The starting design is an antibody Fv modelled against an actinomycete protein containing a GntR-type helix-turn-helix domain. All structures and binding effects described here are computed, and none has been measured.

Target sequence: MNFQPDAEIDHEGPVTPYQQLAGILRARIKRGDWQPNRAISSETQLVQQYGLARTTVRRAIAVLVEEGLVFTVPQRGTYVAPQPEGSDGE

Starting design: VH: QVQLVESGGGLVQPGGSLRLSCAASGLTLSYYHMNWVRQAPGKGLEWVSVIYPIGDTEYADSVKGRFTISRHNSKNTLYLEMNSLRPEDTAVYYCARLRMKRGVALDVWGQGTTVTVSS VL: DIQLTQSPSSLSASVGDRVTITCQASQDIGSSLNWYQQKPGKAPKLLIYDASKLHTGVPSRFSASGSGTDFTFTISSLQPEDIATYYCQHLDVLDEFILTFGGGTKVEIK

Here is the predicted structure of the unmutated complex.
């Protein structure tokens, strides 16, 4: 599902809030709101900005980690993954 | 094509030090979570340490304070500096790449280098 | 901390047999479980990622399923070259980097 980077969460739609947030953050990363190896908004900031429970925010971040778009560094935050060289031996 | 090759293992006395190297080809080390994983004789796999793309590191409790993971980006080489070695550190040491795209998994492994800690 | 318990710790089977290995996580880990094969004297290699997806080049006789806490790895028809120890593995990257292996399952030919 394609979300706009400035979209808001639709609590009454069929897509869960955590999937919506993952889509929005993916769009924001694609737009360049955060550069490779830079931290995205903190969990606390995302909770405040989108009005979601911390567990929902964490599920959205986990989706992006699994996709390889971000990685989490304990006690520092969540970072945009560096652009990998093409298919490194894939 | 993508390859990791460990070196620097050997026999060392308890309390000694050793530095392992892992030379990479076909990949840029700084784009990945690079890991050391060890295996004691006849035992299972045990994670040892990771270095993140941004340079931060994490360690298994069993090696904290004694081992240091690092990398040299222009040499494309990963290191494990091991100090205050103990007999229980005896193992084959593997370096491994953690793939983040198309599933989070250790998708490339070296052949390992053997460290023996004994008198 | 998440613990992974593999069963059995070892097994013996005949060529052509169906082999099943289980891995149980101490808490719900979703689909974040991988399977590795380690042949004697060799480095481990990735077989299965995300609980059920075959890594590139892995023969179709290997499969896996599960989610949550209970995971199963299957060899549909055991071949002589499948003599190995098989490990399940989980990674938690959100709070702390915790990369955990199961204890392994040694598979031998009768």
């Amino acid at each position: 599902m394609n979300f706009q980077p400035d979209a808001e969460i639709d609590h009454e739609g069929p897509v869960t809030p955590y999937q919506q947030l993952a889509g929005i953050l993916r769009a924001r990363i694609k737009r360049g709101d955060w550069q490779p190896n830079r931290a995205i908004s903190s969990e606390t900031q995302l909770v405040q900005q989108y009005g979601l429970a911390r567990t929902t925010v964490r599920r959205a971040i986990a989706v992006l980690v699994e996709e390889g778009l971000v990685f989490t560094v304990p006690q520092r935050g969540t970072y945009v993954a560096p652009q990998p060289e093409g298919s490194d031996g894939e | 094509q993508v390859q990791l090759v460990e070196s620097g293992g050997g026999l060392v006395q308890p309390g000694g030090s050793l530095r392992l190297s892992c030379a990479a080809s076909g990949l840029t080390l700084s784009y990945y979570h690079m890991n050391w994983v060890r295996q004691a004789p006849g035992k299972g796999l045990e994670w040892v340490s990771v270095i993140y793309p941004i340079g931060d590191t994490e360690y298994a409790d069993s090696v904290k304070g004694r081992f240091t993971i690092s990398r040299h980006n222009s040499k494309n080489t990963l290191y494990l500096e091991m100090n205050s070695l103990r007999p229980e550190d005896t193992a084959v040491y593997y370096c491994a790449r953690l793939r983040m795209k198309r599933g989070v998994a250790l998708d490339v492994w070296g052949q390992g280098t053997t460290v023996t800690v004994s008198s | 901390d998440i613990q992974l318990t593999q069963s059995p710790s070892s097994l013996s089977a005949s060529v052509g047999d169906r082999v099943t290995i289980t891995c149980q996580a101490s808490q719900d880990i979703g689909s974040s479980l991988n399977w590795y094969q380690q042949k004697p004297g060799k480095a481990p290699k990735l077989l299965i990622y995300d609980a059920s997806k075959l890594h590139t080049g892995v023969p179709s006789r290997f499969s896996a399923s599960g989610s949550g806490t209970d995971f199963t790895f299957t060899i549909s028809s055991l071949q002589p070259e499948d003599i190995a120890t098989y490990y399940c593995q989980h990674l938690d990257v959100l709070d702390e980097f915790i990369l955990t292996f199961g204890g392994g399952t040694k598979v031998e030919i009768k």

Binder residues are marked HC (heavy chain) or LC (light chain), and unmarked residues belong to the target. Numbering runs sequentially along each chain.

HC H33, HC Y52, HC P53 and HC I54 gather around F71 on a target strand, with neighbouring contacts to V73, P74 and Y79. Beside them, HC D56 forms a salt bridge with R76. HC Y31 and HC Y32 follow the target's tail, at P82 to P84 and D88 respectively. LC V93 and LC L94 lie against a helix at V65 and R58, and LC D95 pairs with R58.

Each mutant is compared with the template, the best design so far.

Q: LC L94 rests against R58. Is there any binding benefit from LC L94I?

A: None; it is predicted to be a major liability. The mutant has no reliable pose, so its contacts cannot be read. Isoleucine branches closer to the backbone than leucine, which may suit this loop poorly.

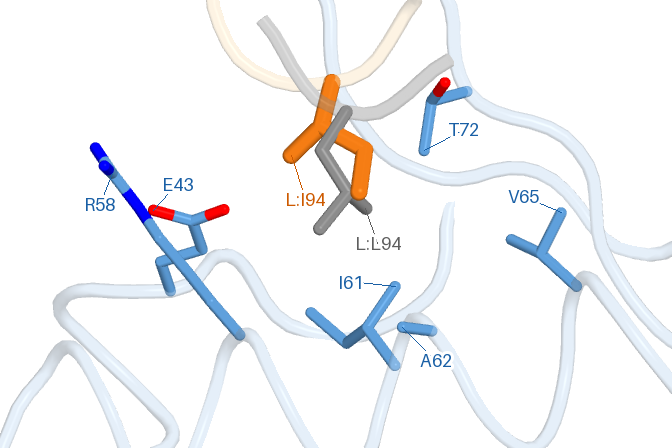
LC L94I near R58, A62 and V65, with the old side chain gray, the new one orange and target residues blue. Here and below, any dashes link polar atoms that lie close in one sampled model; the description keeps to bonds found in a majority of the models.

Q: LC D95 forms a salt bridge with R58. Is LC D95S worth making?

A: Not for binding, as little change is expected. Serine only grazes R58 and P74. The salt bridge seems dispensable, perhaps because water competes for both charges.

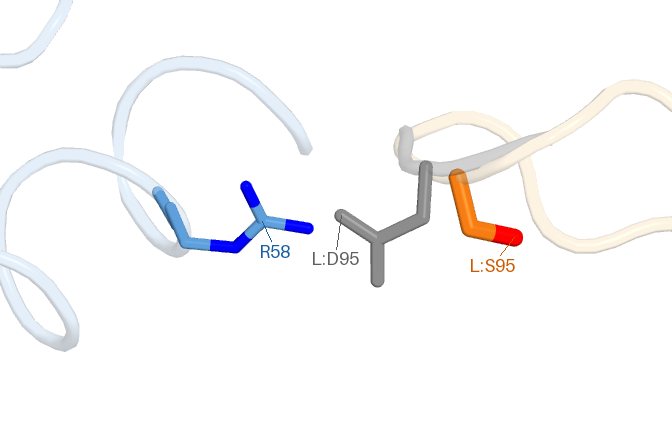
LC D95S beside R58.

Q: HC K101 brushes E67 and G68. Does HC K101Y tend to improve or spoil binding?

A: It is predicted to spoil it badly, and no dependable pose emerges. Such light contacts do not explain the loss, though a bulky ring may be hard to accommodate here.

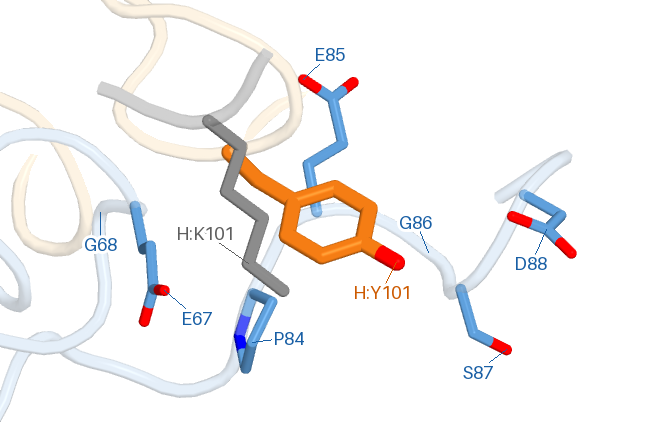
HC K101Y near E67, G68 and the tail from P84 to D88.

Q: HC M100 lightly touches V65, E66, G68 and F71, while HC V104 has no steady contact. Any benefit from HC M100Q/V104I?

A: Yes, a predicted benefit, and this mutant becomes the template. Glutamine hydrogen-bonds to the backbone of V65 and V70, which methionine cannot readily do. Isoleucine just reaches V65 and E66, while LC V93 leaves V65. The new bonds are a plausible cause, but the two mutations cannot be credited separately.

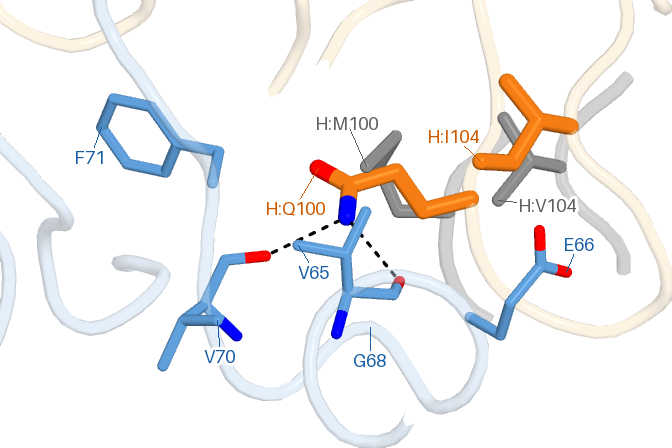
HC M100Q/V104I with V65, E66, G68, V70 and F71.

Q: In this template, LC L94 sits on A62 and V65. Is LC L94I worth making here?

A: Probably not; binding is predicted to fall. Isoleucine only skims residues including R58 and T72. The heavy chain gains some contacts but loses others at N37, V73 and P82. Leucine's shape appears to seat better against the helix.

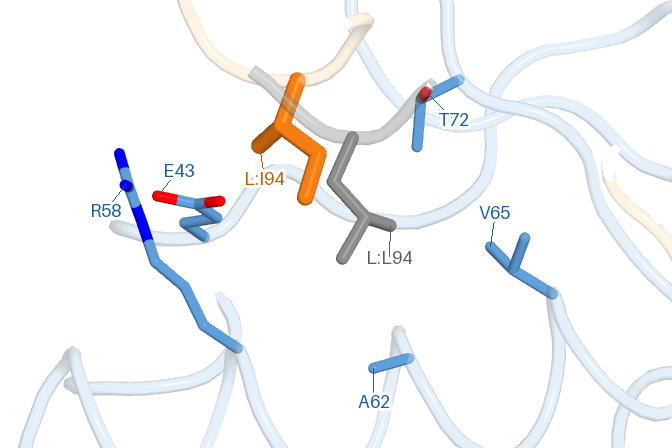
LC L94I with R58, A62, V65 and T72.

Q: HC K101 grazes E66, E67, G68 and E85, and LC D95 pairs with R58. Does HC K101T/LC D95Y improve or spoil binding?

A: It seems to do neither in the predictions, so the template stays. Threonine brushes E85, tyrosine lies against E43 and R58, and HC V2 leaves G89. Neither original charge looks essential, although opposing effects could cancel.

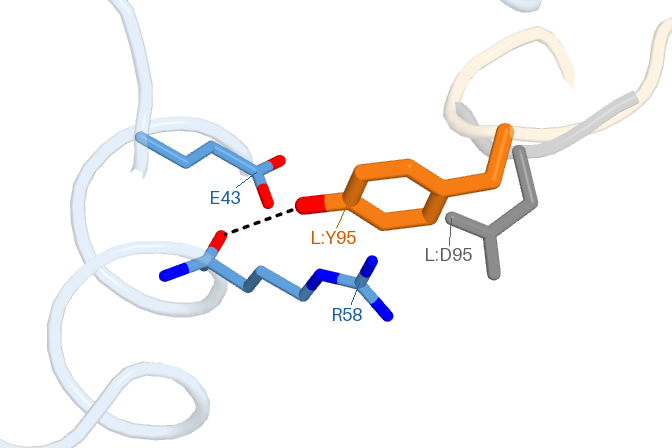
LC D95Y beside E43 and R58.

Q: HC Y52 covers V73 and P74, and LC D95 pairs with R58. Any benefit from HC Y52L/LC D95E?

A: None; the pair is a severe predicted liability. Glutamate keeps the salt bridge, but leucine holds only V73. Since other changes at LC 95 are tolerated, losing the ring against P74 is the likelier cause, even though LC F97 picks up that proline.

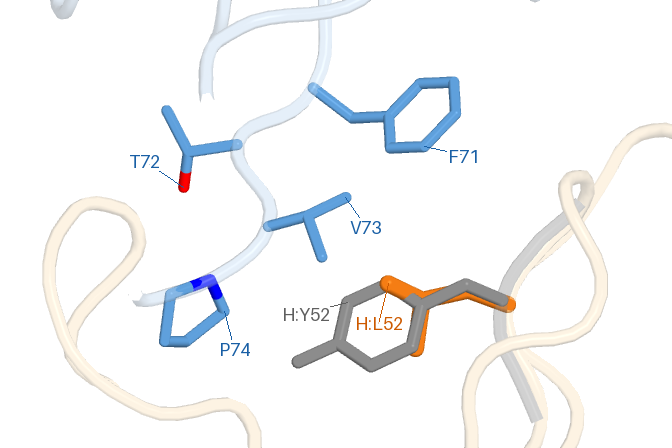
HC Y52L over the target's F71 to P74.

Q: HC P53 nestles against F71 and P82, and LC D95 pairs with R58. Is HC P53R/LC D95Y worth making?

A: Probably not; predicted binding falls sharply. Arginine keeps only F71, and tyrosine makes a backbone hydrogen bond with Q75. Despite some new contacts, HC Y31 loses P82, HC H33 loses F71 and HC I54 loses N37. LC D95Y is tolerated in another pairing, so the long, charged replacement for proline is the main suspect.

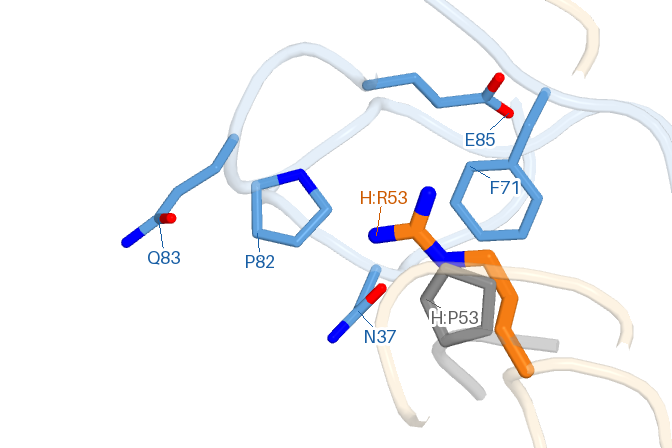
HC P53R near N37, F71 and P82.

Q: LC E96 makes only glancing contact with P74. Does LC E96I improve or spoil binding?

A: It is predicted to improve it, giving a new template. Isoleucine has no steady target contact, but LC V93 settles on A62, LC L94 on R58 and LC F97 on P74. The LC D95 salt bridge is lost in this model. The gain looks indirect, perhaps through better seating of the loop.

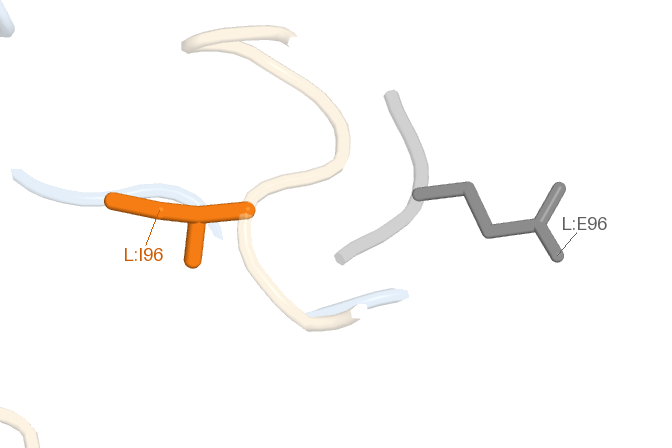
LC E96I, with the old binder laid onto the new pose and no target residue close enough to draw.

Q: HC Y31 lies on P82 and Q83, and HC I104 on E66. Any benefit from HC Y31M/I104L?

A: None; it is a predicted liability. Methionine contacts P82 and P84, while leucine merely grazes V65. HC Q100 loses both hydrogen bonds to the target backbone, along with its G68 contact. Either mutation could be responsible.

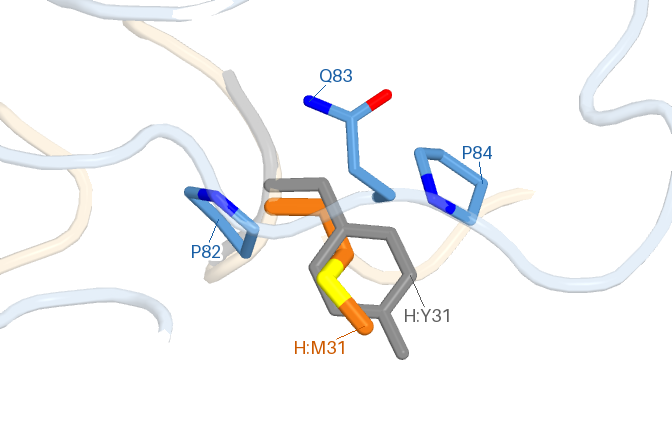
HC Y31M alongside P82, Q83 and P84.

Q: HC I54 fits among N37, F71, V73 and Y79, and HC I104 rests on E66. Is HC I54V/I104R worth making?

A: Probably not; a large drop in binding is predicted. The shorter valine misses V73, and arginine forms no salt bridge with E66, only brushing V65. HC Q100 trades V65 and G68 for E85, which also pairs with HC R99. These tail contacts apparently cannot replace the lost fit.

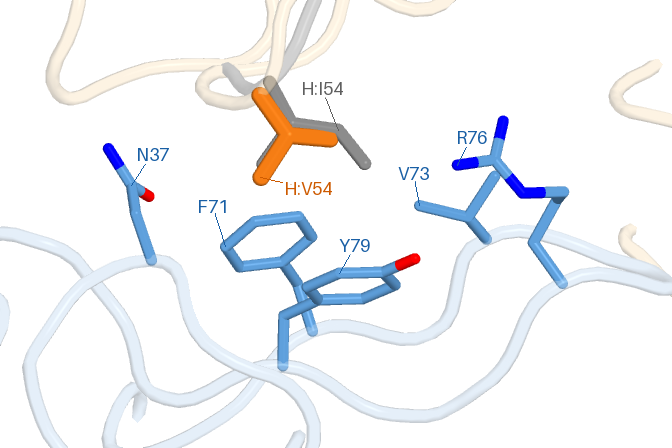
HC I54V among N37, F71, V73, R76 and Y79.

Q: HC I104 leans on E66. Does HC I104T alone improve or spoil binding?

A: It is predicted to spoil it. The smaller, polar threonine keeps no steady contact, and HC Q100 loses its hold on V65, G68 and V70. The V65 bond also disappears in the mutants with leucine or arginine here, suggesting that isoleucine helps position the glutamine.

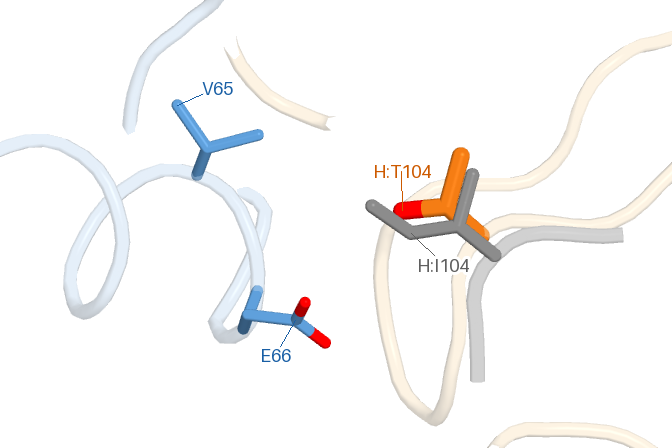
HC I104T near V65 and E66.

Q: HC Y31 contacts P82 and Q83, and HC P53 contacts F71 and P82. Any benefit from HC Y31H/P53R?

A: None; predicted binding is far weaker. Histidine hydrogen-bonds to Q83 and D88, and arginine keeps only F71. The pose shifts, taking HC Y52 off F71, breaking the bond from HC Q100 to V65 and bringing LC D95 near the like-charged E43. HC P53R is again suspect, though it is not tested alone.

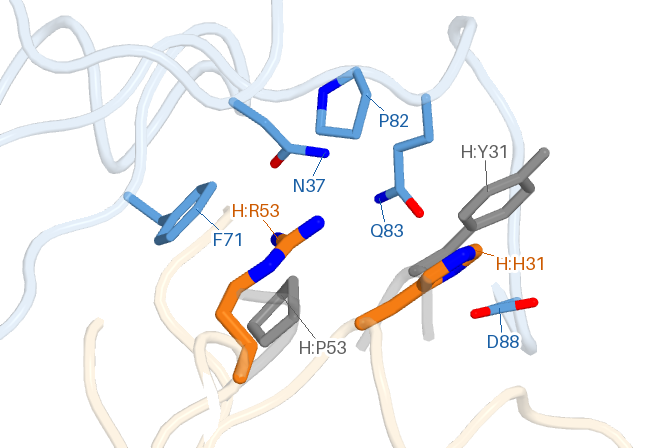
HC Y31H/P53R with N37, F71, P82, Q83 and D88.

Q: HC K101 brushes E66, E67 and their surroundings. LC L94 contacts R58, I61 and A62, with a backbone hydrogen bond to T72. Is HC K101E/LC L94P worth making?

A: Probably not; binding is expected to fall. Proline retains those contacts and the LC D95 salt bridge returns, so lost contacts are no explanation. Glutamate sits near E66, E67 and E85, making repulsion plausible, although proline may also strain its loop.

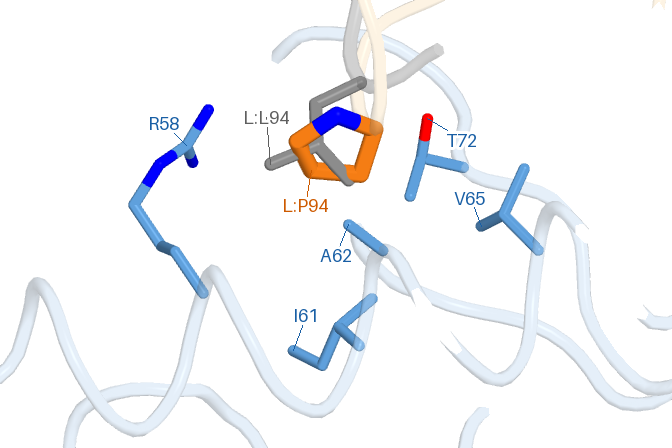
LC L94P with R58, I61, A62, V65 and T72.

Q: HC H33 lies against F71, and HC E58 grazes P74. Does HC H33L/E58Q improve or spoil binding?

A: It is predicted to improve it, and the mutant becomes the template. Both positions keep the same partners, while LC L94 loses its bond to T72. The contacts do not explain the gain. Nonpolar leucine may suit F71 better, or removing a negative charge may help against this acid-rich target.

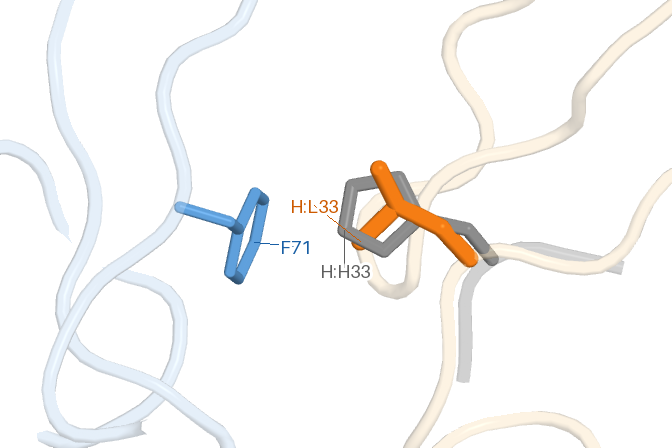
HC H33L against F71.

Q: HC I54 contacts N37, F71, V73 and Y79. HC Q100 bonds to the backbone of V65 and V70 and rests on G68. Any benefit from HC I54T/Q100E?

A: None; it is a serious predicted liability. Threonine loses N37 and V73, and glutamate makes only loose contacts. Unlike glutamine, a charged glutamate cannot donate hydrogen bonds to backbone carbonyls, and here it lies near E66 and E67. Both mutations may contribute.

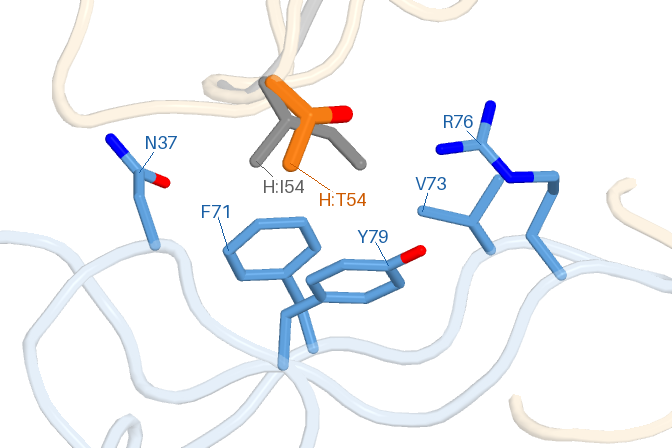
HC I54T among N37, F71, V73, R76 and Y79.

Q: HC Y32 lies on D88 and bonds to its backbone, while HC R102 pairs with E90. Is HC Y32D/R102Y worth making?

A: Probably not; predicted binding falls steeply. Aspartate has no steady contact, and tyrosine only grazes E66. HC R99 picks up D88, but HC L33 leaves F71 and HC Y52 leaves P74. Adding an acid and removing a base probably suits the acidic tail poorly.

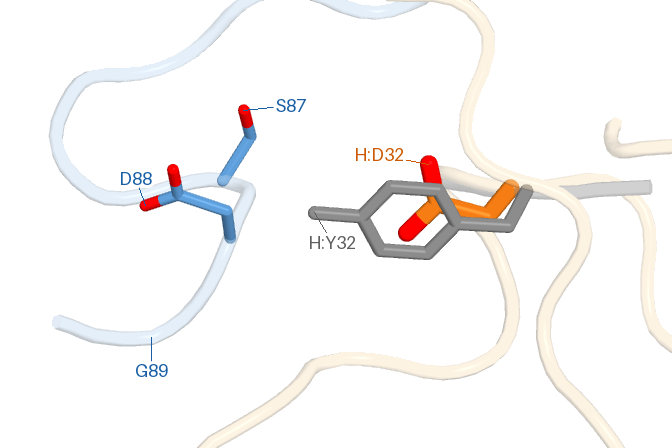
HC Y32D near S87, D88 and G89.

Q: HC Q100 bonds to the backbone of V65 and V70, and LC L94 rests on R58 and A62. Does HC Q100M/LC L94W improve or spoil binding?

A: It is predicted to spoil it. Methionine lies on F71 without those bonds, and tryptophan contacts I61, A62 and T72. HC L33 loses F71, HC Y52 loses P74 and HC I104 loses E66, while LC D50 nears the like-charged E66. Lost hydrogen bonds and added bulk could both matter.

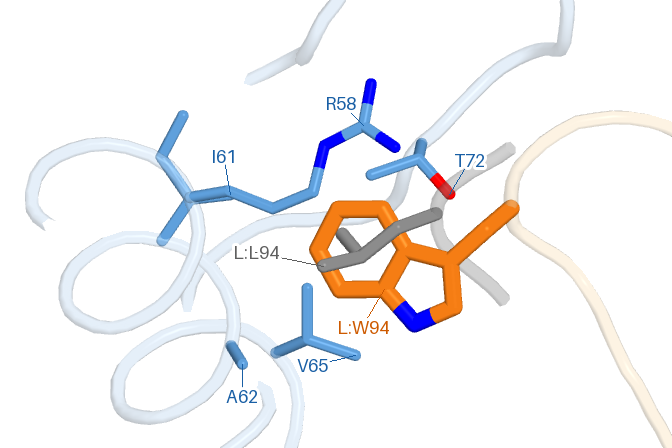
LC L94W with R58, I61, A62, V65 and T72.

The best design overall carries HC H33L/E58Q/M100Q/V104I and LC E96I. Its interface is confidently modelled, and its predicted binding is far better than that of the start.

Final design: VH: QVQLVESGGGLVQPGGSLRLSCAASGLTLSYYLMNWVRQAPGKGLEWVSVIYPIGDTQYADSVKGRFTISRHNSKNTLYLEMNSLRPEDTAVYYCARLRQKRGIALDVWGQGTTVTVSS VL: DIQLTQSPSSLSASVGDRVTITCQASQDIGSSLNWYQQKPGKAPKLLIYDASKLHTGVPSRFSASGSGTDFTFTISSLQPEDIATYYCQHLDVLDIFILTFGGGTKVEIK

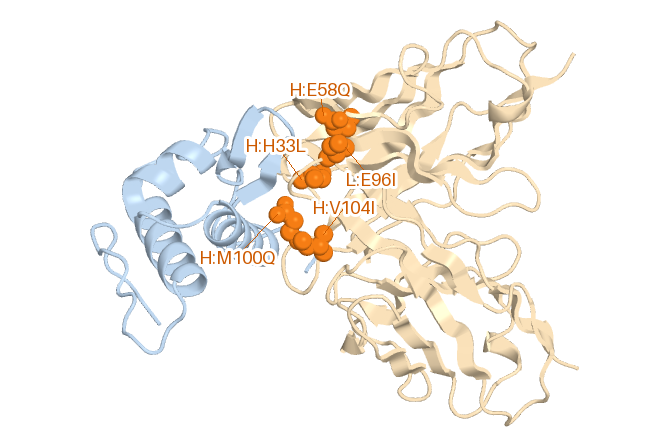
The whole final complex, with the target pale blue, the binder pale orange and side chains that differ from the start as orange spheres.

Against this target, the predictions favor nonpolar and aromatic side chains around F71, V73, P74 and Y79: HC L33, HC Y52, HC P53 and HC I54, with HC D56 pairing with R76 alongside. They favor a neutral amide at HC 100 for the backbone of V65 and V70, apparently supported by HC I104 on E66. The tail is met by HC Y31 at P82, HC Y32 at D88 and HC R102 at E90. On the light chain, leucine is preferred at LC 94 against R58 and A62, and isoleucine beats glutamate at LC 96, while the charge at LC 95 appears optional.

The predictions argue against tyrosine at HC 101, isoleucine at LC 94 and threonine at HC 104. On the less certain evidence of paired mutations, they also disfavor arginine at HC 53, smaller side chains at HC 52 or HC 54, and new acids facing E66, E67 or the acidic tail.